Mutations in a minibinder designed against an Acidobacteriota thioredoxin-dependent peroxiredoxin

Target sequence: MKVFMTVLLISGLFSFNIYAKSAKKGDPIPNFKVQADNGEFIELSKFKGKWVILYFYPKDDTSGCTKEAITFSELKKEFEKVNAIVFGINKDNLESHRKFKKKHNITIPLLYDKTGEVSKFFGVKSLFGMCRRDTILINPEGKIEKIYRSVNPEGNPKEILEYIKKKSKGE

Starting binder, 64 residues: QEELSRPEFLEQVRDILFSIYDEAEKRGEDVEKVEEVMELVERLAKEGNREAVKKVFEAFLENF

Computed backbone of the complex, before any changes:
Amino acid sequence: MKVFMTVLLISGLFSFNIYAKSAKKGDPIPNFKVQADNGEFIELSKFKGKWVILYFYPKDDTSGCTKEAITFSELKKEFEKVNAIVFGINKDNLESHRKFKKKHNITIPLLYDKTGEVSKFFGVKSLFGMCRRDTILINPEGKIEKIYRSVNPEGNPKEILEYIKKKSKGE
Amino acid sequence: QEELSRPEFLEQVRDILFSIYDEAEKRGEDVEKVEEVMELVERLAKEGNREAVKKVFEAFLENF
Repeated sequence: MKVFMTVLLISGLFSFNIYAKSAKKGDPIPNFKVQADNGEFIELSKFKGKWVILYFYPKDDTSGCTKEAITFSELKKEFEKVNAIVFGINKDNLESHRKFKKKHNITIPLLYDKTGEVSKFFGVKSLFGMCRRDTILINPEGKIEKIYRSVNPEGNPKEILEYIKKKSKGE
Repeated sequence: QEELSRPEFLEQVRDILFSIYDEAEKRGEDVEKVEEVMELVERLAKEGNREAVKKVFEAFLENF
């Protein structure tokens, strides 16, 4: 009798602890439903067949964040050529995102991590409501391919594009 | 006081604390002290007490 109850408790703890471990290469992503600047919800696990670039950035309308968003926007067609889609994400609300996009003509979707659950899953540190500048590359199988921590805002977009190009060539 | 109310103040505190955390983690060192400081300054900032954020942060840096 006691052995049966012990097995049930262990099984419950195992299932509950799946999200306690740090996200790493090869892990499937949960189907996060995250609201975009246009008001629509994006299901992050529903882009199988495409590379997904999820770039976390601290705050809308700051110099580094502006350069990063502009660089990704300028490279949008190059990412499309390699079957990749780009999302920016932080904890600023939809009104902030819309103003930021309009002011700087940013063309990539910006996501609202309202509860912080997406940043927490990927181990993206946050302080004062501002995320660390980390980029998550998700492969066409819906699994984490690579996590870039504390990235350079001007250099990271090109770095990711070159990585995808090499993987597409089998390098 | 005017310096403390600028958005650059909290951004600078964040960037330095993240850098310290990242270096400690990379070296396999204990990150509990920096995590405790991050939690404390987060609470103080939410209370609007940026003077205390500055004092806690500076004290941590002096003992770092």

The binder initially sits against the target's loop residues K125 to F128, with P58, M130 and R132 also involved. Target L127 and F128 form a hydrophobic patch, which the binder covers with L10, V13, R14 and F18 of helix 1 and M38, V41, E42 and A45 of helix 2. Polar contacts join binder Y21 to target K125, binder D22 to target R132, and binder E42 to the backbone of target F128.

All structures and changes in binding described here are computational predictions, with no laboratory measurement behind them. Each variant is made from, and compared with, the best binder so far, called the working design. Mutations always refer to the binder.

(1) The F18Y/D22T/M38L variant is predicted to bind the target less tightly than the working design. Binder F18 lies against target K125, S126, L127 and R132, and tyrosine adds a hydroxyl to its ring. Threonine removes the charge that pairs D22 with target R132, while leucine shortens M38 beside target L127. The variant has no reliable modelled placement, so its contacts and the share of each mutation are unknown.

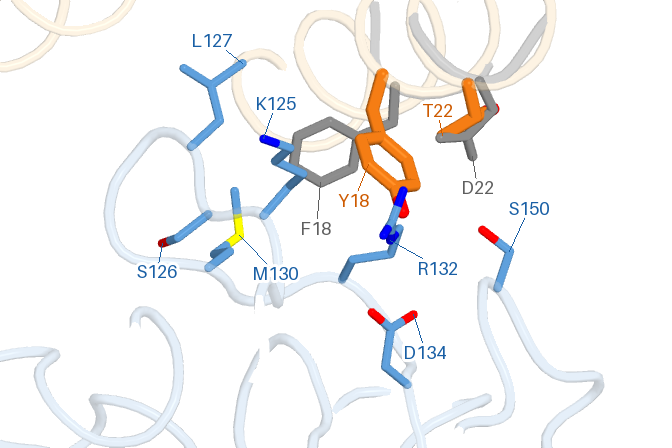
F18Y and D22T overlaid on the earlier pose near target K125, S126, L127 and R132, with old side chains gray, new ones orange and target residues blue. These views use one predicted model apiece and draw its polar contacts as dashes; some don't hold up in repeat predictions, and the text doesn't count them.

(2) As far as binding goes, V13A/L17E/F18I is predicted to be detrimental. Alanine trims the side chain that meets target F128, glutamate puts a charge where L17 grazes target L127, and isoleucine removes the broad ring at position 18. No convincing complex emerges, plausibly because helix 1 offers the hydrophobic patch less nonpolar surface.

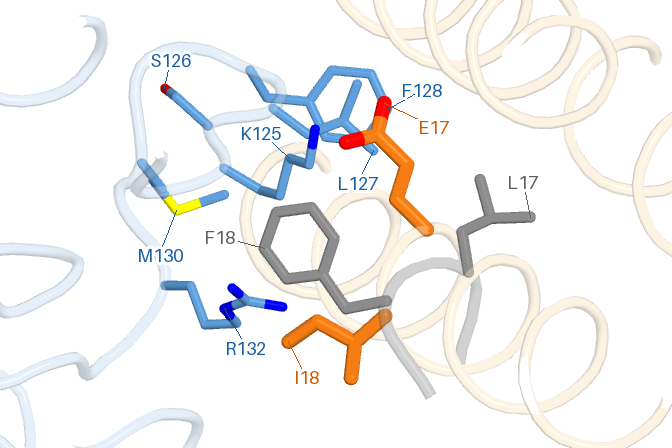
F18I and L17E superimposed on the earlier pose, with target K125 to F128, M130 and R132.

(3) E11Q/A45D is expected to give a poorer binder than the working design. Glutamine keeps the shape of E11, which rests on target M130, but drops its charge. Aspartate introduces a charge where A45 touches target F128. The binding mode is uncertain, though a carboxylate against a phenyl ring is the more obvious chemical liability.

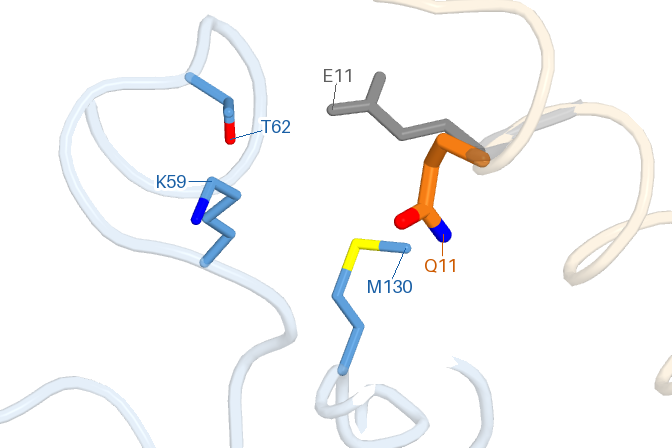
E11Q overlaid on the earlier pose beside target K59, T62 and M130.

(4) If L10M/E11R/F18K/D22E is introduced, the binder is expected to bind less well. Methionine keeps the contact with target F128 nonpolar in principle, and glutamate retains the charge at position 22. However, arginine reverses the charge beside target M130, and lysine replaces an aromatic ring next to target K125 and R132. Repulsion from these basic residues is possible, but there is no dependable structure in which to check it.

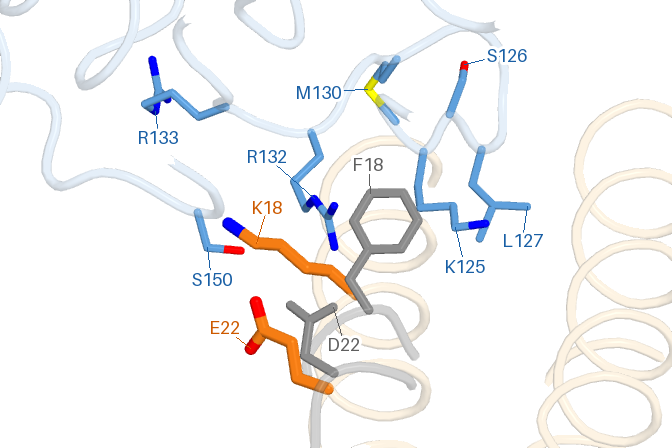
F18K and D22E placed on the earlier pose, near target K125, L127, R132 and R133.

(5) With P7A/D22T/E42D/F64Y, interaction with the target is predicted to be disfavoured. Binder P7 and F64 have no persistent target contact. D22T removes the charge facing target R132, and E42D shortens the side chain that hydrogen bonds to the backbone of target F128. The variant cannot be placed with confidence, and no single mutation can be blamed.

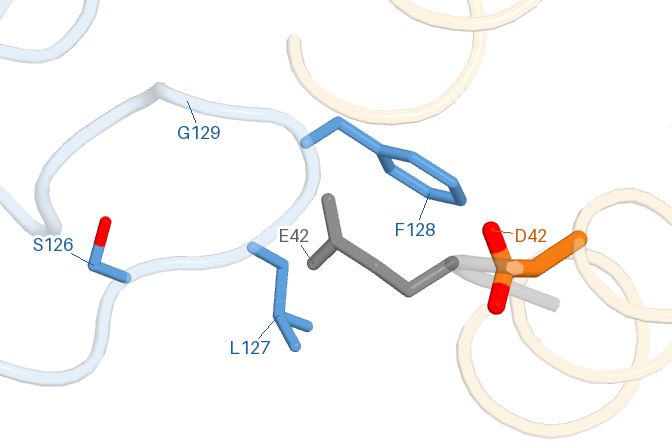
E42D beside target S126, L127, F128 and G129.

(6) The R14K/D22Y variant is predicted to bind more weakly than the working design. Binder R14 spreads across target P58, L127, F128 and M130, and lysine keeps its length and charge approximately but lacks its flat guanidinium group. Tyrosine puts a bulky neutral ring in place of the aspartate paired with target R132. The modelling yields no trustworthy arrangement to separate these effects.

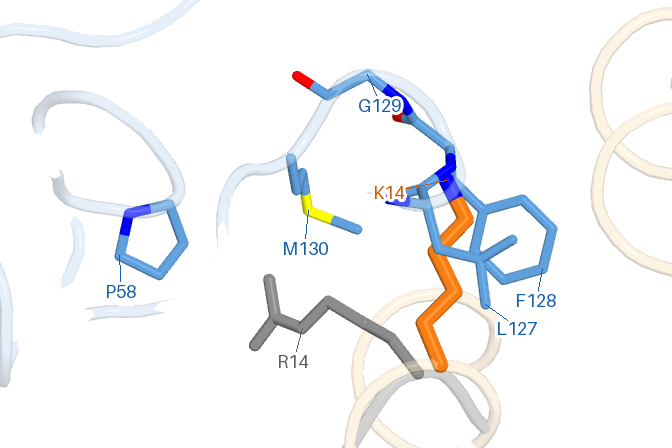
R14K overlaid on the earlier pose, with target P58, L127, F128 and M130.

(7) For target binding, L10E/M38F is computed to be detrimental. Glutamate replaces a leucine that lies on target F128, and phenylalanine replaces a flexible methionine against target L127. With the complex poorly defined, the cost of burying a charge and the fit of a rigid ring both remain possible explanations.

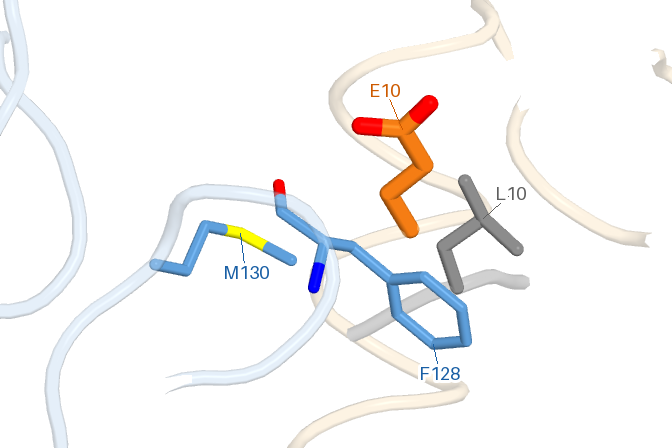
L10E superimposed on the earlier pose next to target F128 and M130.

(8) L10R/M38Q is predicted to make a weaker binder than the working design. Both mutations turn nonpolar contacts polar, at target F128 and L127 respectively, and again no firm pose results. Together with variant 7, this suggests that a charge of either sign suits position 10 poorly, although both variants also alter M38. The starting binder remains the working design.

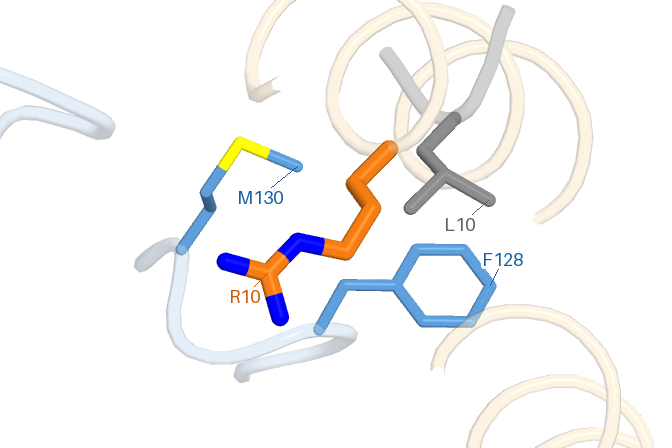
L10R overlaid on the earlier pose, facing target F128 and M130.

(9) If L10Y/R14S is made, the binder is predicted to bind far better. Tyrosine keeps the contact with target F128 and extends to target M130. The small serine still touches target L127 and F128 but gives up P58 and M130. New contacts also appear nearby: binder E8 meets target T62 and hydrogen bonds to the backbone of target S63, and binder E11 hydrogen bonds to target T62. Removing the long arginine may let helix 1 settle closer while the tyrosine covers the patch, but neither mutation is tested alone. This variant becomes the working design.

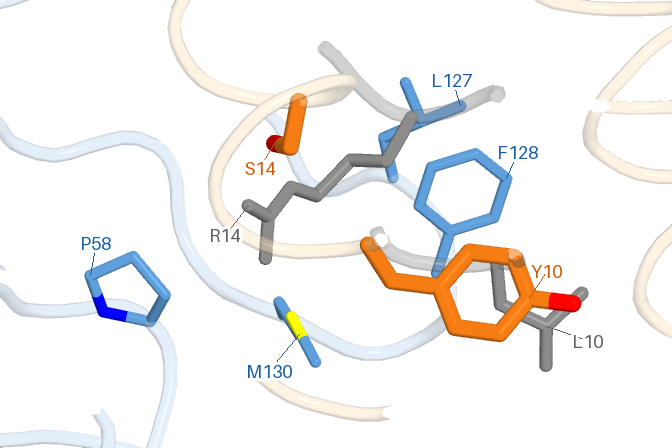
R14S and L10Y among target P58, L127, F128 and M130.

(10) With E8I/E11L/D15L/E42K, the interaction is expected to be strongly disfavoured. In the working design, binder E8 bonds to the backbone of target S63, and E11 to target T62 and the backbone of G64 and C65. Binder E11 and D15 both form salt bridges with target R133, and E42 bonds to the backbone of target F128. The variant removes all these carboxylates at once and has no credible pose. The combined loss probably matters, but it does not show that each is needed.

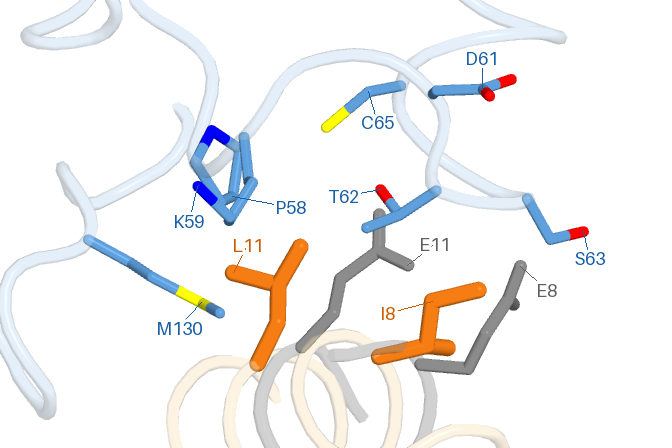
E11L and E8I laid over the earlier pose, near target P58, T62, S63 and C65.

(11) The Y10M/S14L/V41M variant is predicted to bind less tightly than the working design. M10 keeps target F128 but loses M130, while L14 gains target P58 and M130, keeps L127 and leaves F128. M41 touches target F128 as valine does. Binder E8 gains a hydrogen bond to target S63, but a backbone hydrogen bond between binder F18 and target S150 disappears. The result is consistent with a preference for a ring at position 10 and little bulk at 14, without distinguishing the two.

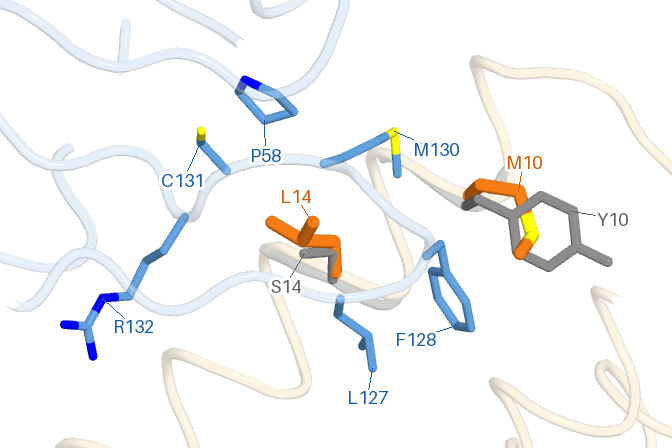
S14L and Y10M with target P58, L127, F128 and M130.

(12) As far as binding goes, P7A/F18W/A45F is predicted to be beneficial. W18 retains the contacts of F18 with target K125, S126, L127 and R132, and the backbone bond to target S150. F45 meets target F128 as alanine does, and A7 only brushes target T62. Binder Y21 trades packing against target K125 for a hydrogen bond, E8 gains one to target S63, and Y10 loses target M130. Since positions 18 and 45 keep their partners, the gain may come from larger rings covering the same surface more fully. These mutations are carried into the working design.

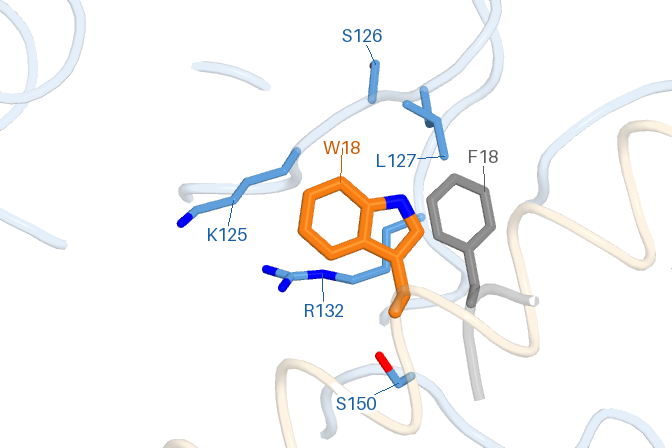
F18W against target K125, S126, L127, R132 and S150.

(13) S5P/E11V/D22T/E42D is expected to give a better binder than the working design. V11 exchanges the hydrogen bonds and salt bridge of E11 for packing against target P58, T62 and M130. T22 gives up the salt bridge to target R132 and the hydrogen bond to S150, resting instead on target R149 and S150. D42 preserves the bond to the target F128 backbone and also touches L127, while position 5 has no lasting contact. The backbone bond with target S150 passes from binder W18 to S19, and binder Y21 returns to packing on target K125.

Close packing may compensate for the lost polar contacts. D22T and E42D also occur in the poorer variant 5, so their effect evidently depends on, or is outweighed by, other mutations. This variant is the new working design.

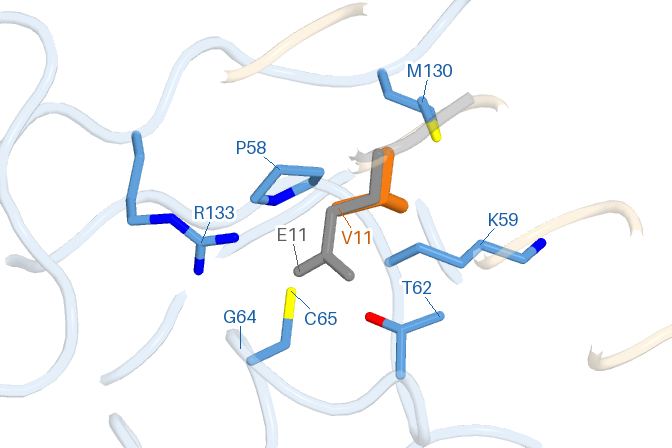
E11V near target P58, T62, M130 and R133.

(14) If S14P/D15W is introduced, binding is expected to be far worse. P14 adds target L127 and M130 to the F128 contact, but proline within a helix lacks an amide hydrogen and can distort it. W15 loses the salt bridge to target R133 and finds no stable replacement. The binder shifts, bringing its L17 onto target L127 and its W18 onto target M130 and C131, while its E8 detaches from target S63. The added packing apparently does not offset these losses.

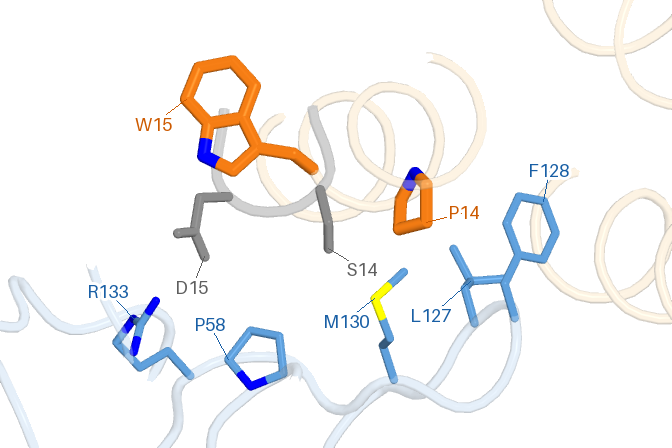
S14P and D15W with target P58, L127, F128, M130 and R133.

(15) With L4I/A7G, the interaction is predicted to be essentially unaffected. Neither leucine nor isoleucine at position 4 holds a contact with the target, and glycine, like alanine, only skims target K59 and T62. These peripheral side chains seem to contribute little, and the working design is kept unchanged.

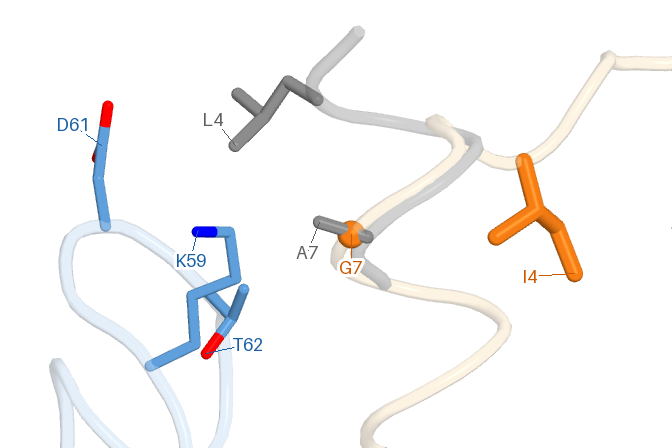
A7G and L4I, shown with target K59, D61 and T62.

(16) The E8D/V11T/D15F/S19A variant is computed to bind far less tightly than the working design. Aspartate shortens the reach of E8 towards target S63, and threonine adds a hydroxyl where V11 meets target P58, T62 and M130. Phenylalanine removes the charge paired with target R133. S19A may matter less, as the bond to target S150 involves the backbone. No reliable complex is obtained. Every variant that replaces D15 is predicted to be much worse, which points to its salt bridge, although each has other mutations too.

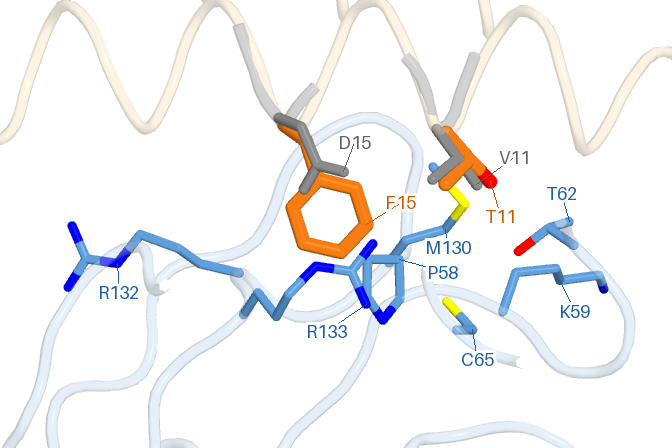
V11T and D15F overlaid on the earlier pose, near target P58, T62, M130 and R133.

The best design overall is variant 13, which carries S5P/P7A/L10Y/E11V/R14S/F18W/D22T/E42D/A45F. Its modelled interface is confident, and it is predicted to bind far better than the starting binder.

Final sequence: QEELPRAEFYVQVSDILWSIYTEAEKRGEDVEKVEEVMELVDRLFKEGNREAVKKVFEAFLENF

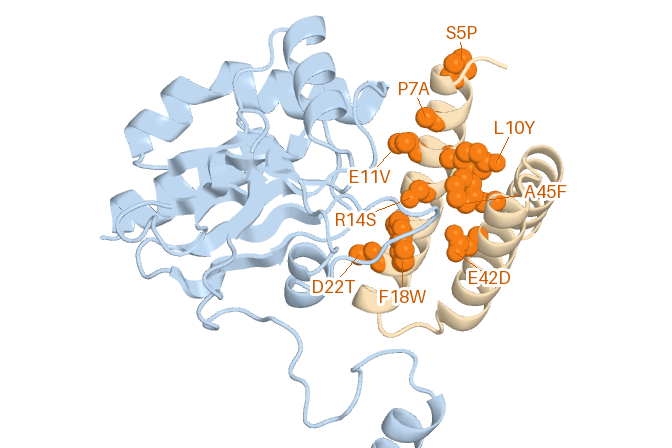
The final complex, with the target pale blue, the binder pale orange and side chains that differ from the start as orange spheres.

The predictions favour a binder that encloses target L127 and F128 in largely nonpolar side chains: aromatic Y10 and F45, supported by V13, M38 and V41, with a small serine at position 14. They also favour a large ring at position 18 across target K125 to L127 and R132, Y21 beside target K125, and a compact valine at position 11 against target P58, T62 and M130. Acidic binder residues border this core, with E8 at target S63, D15 at target R133, and aspartate or glutamate at position 42 bonding to the target F128 backbone. Position 22 can do without its charge in the final context, where threonine meets target R149 and S150.

The models argue against charges at binder positions 10, 17, 18 and 45, bulk or proline at 14, and loss of the acid at 15. Because every variant combines mutations, these preferences are better supported as a set than one by one.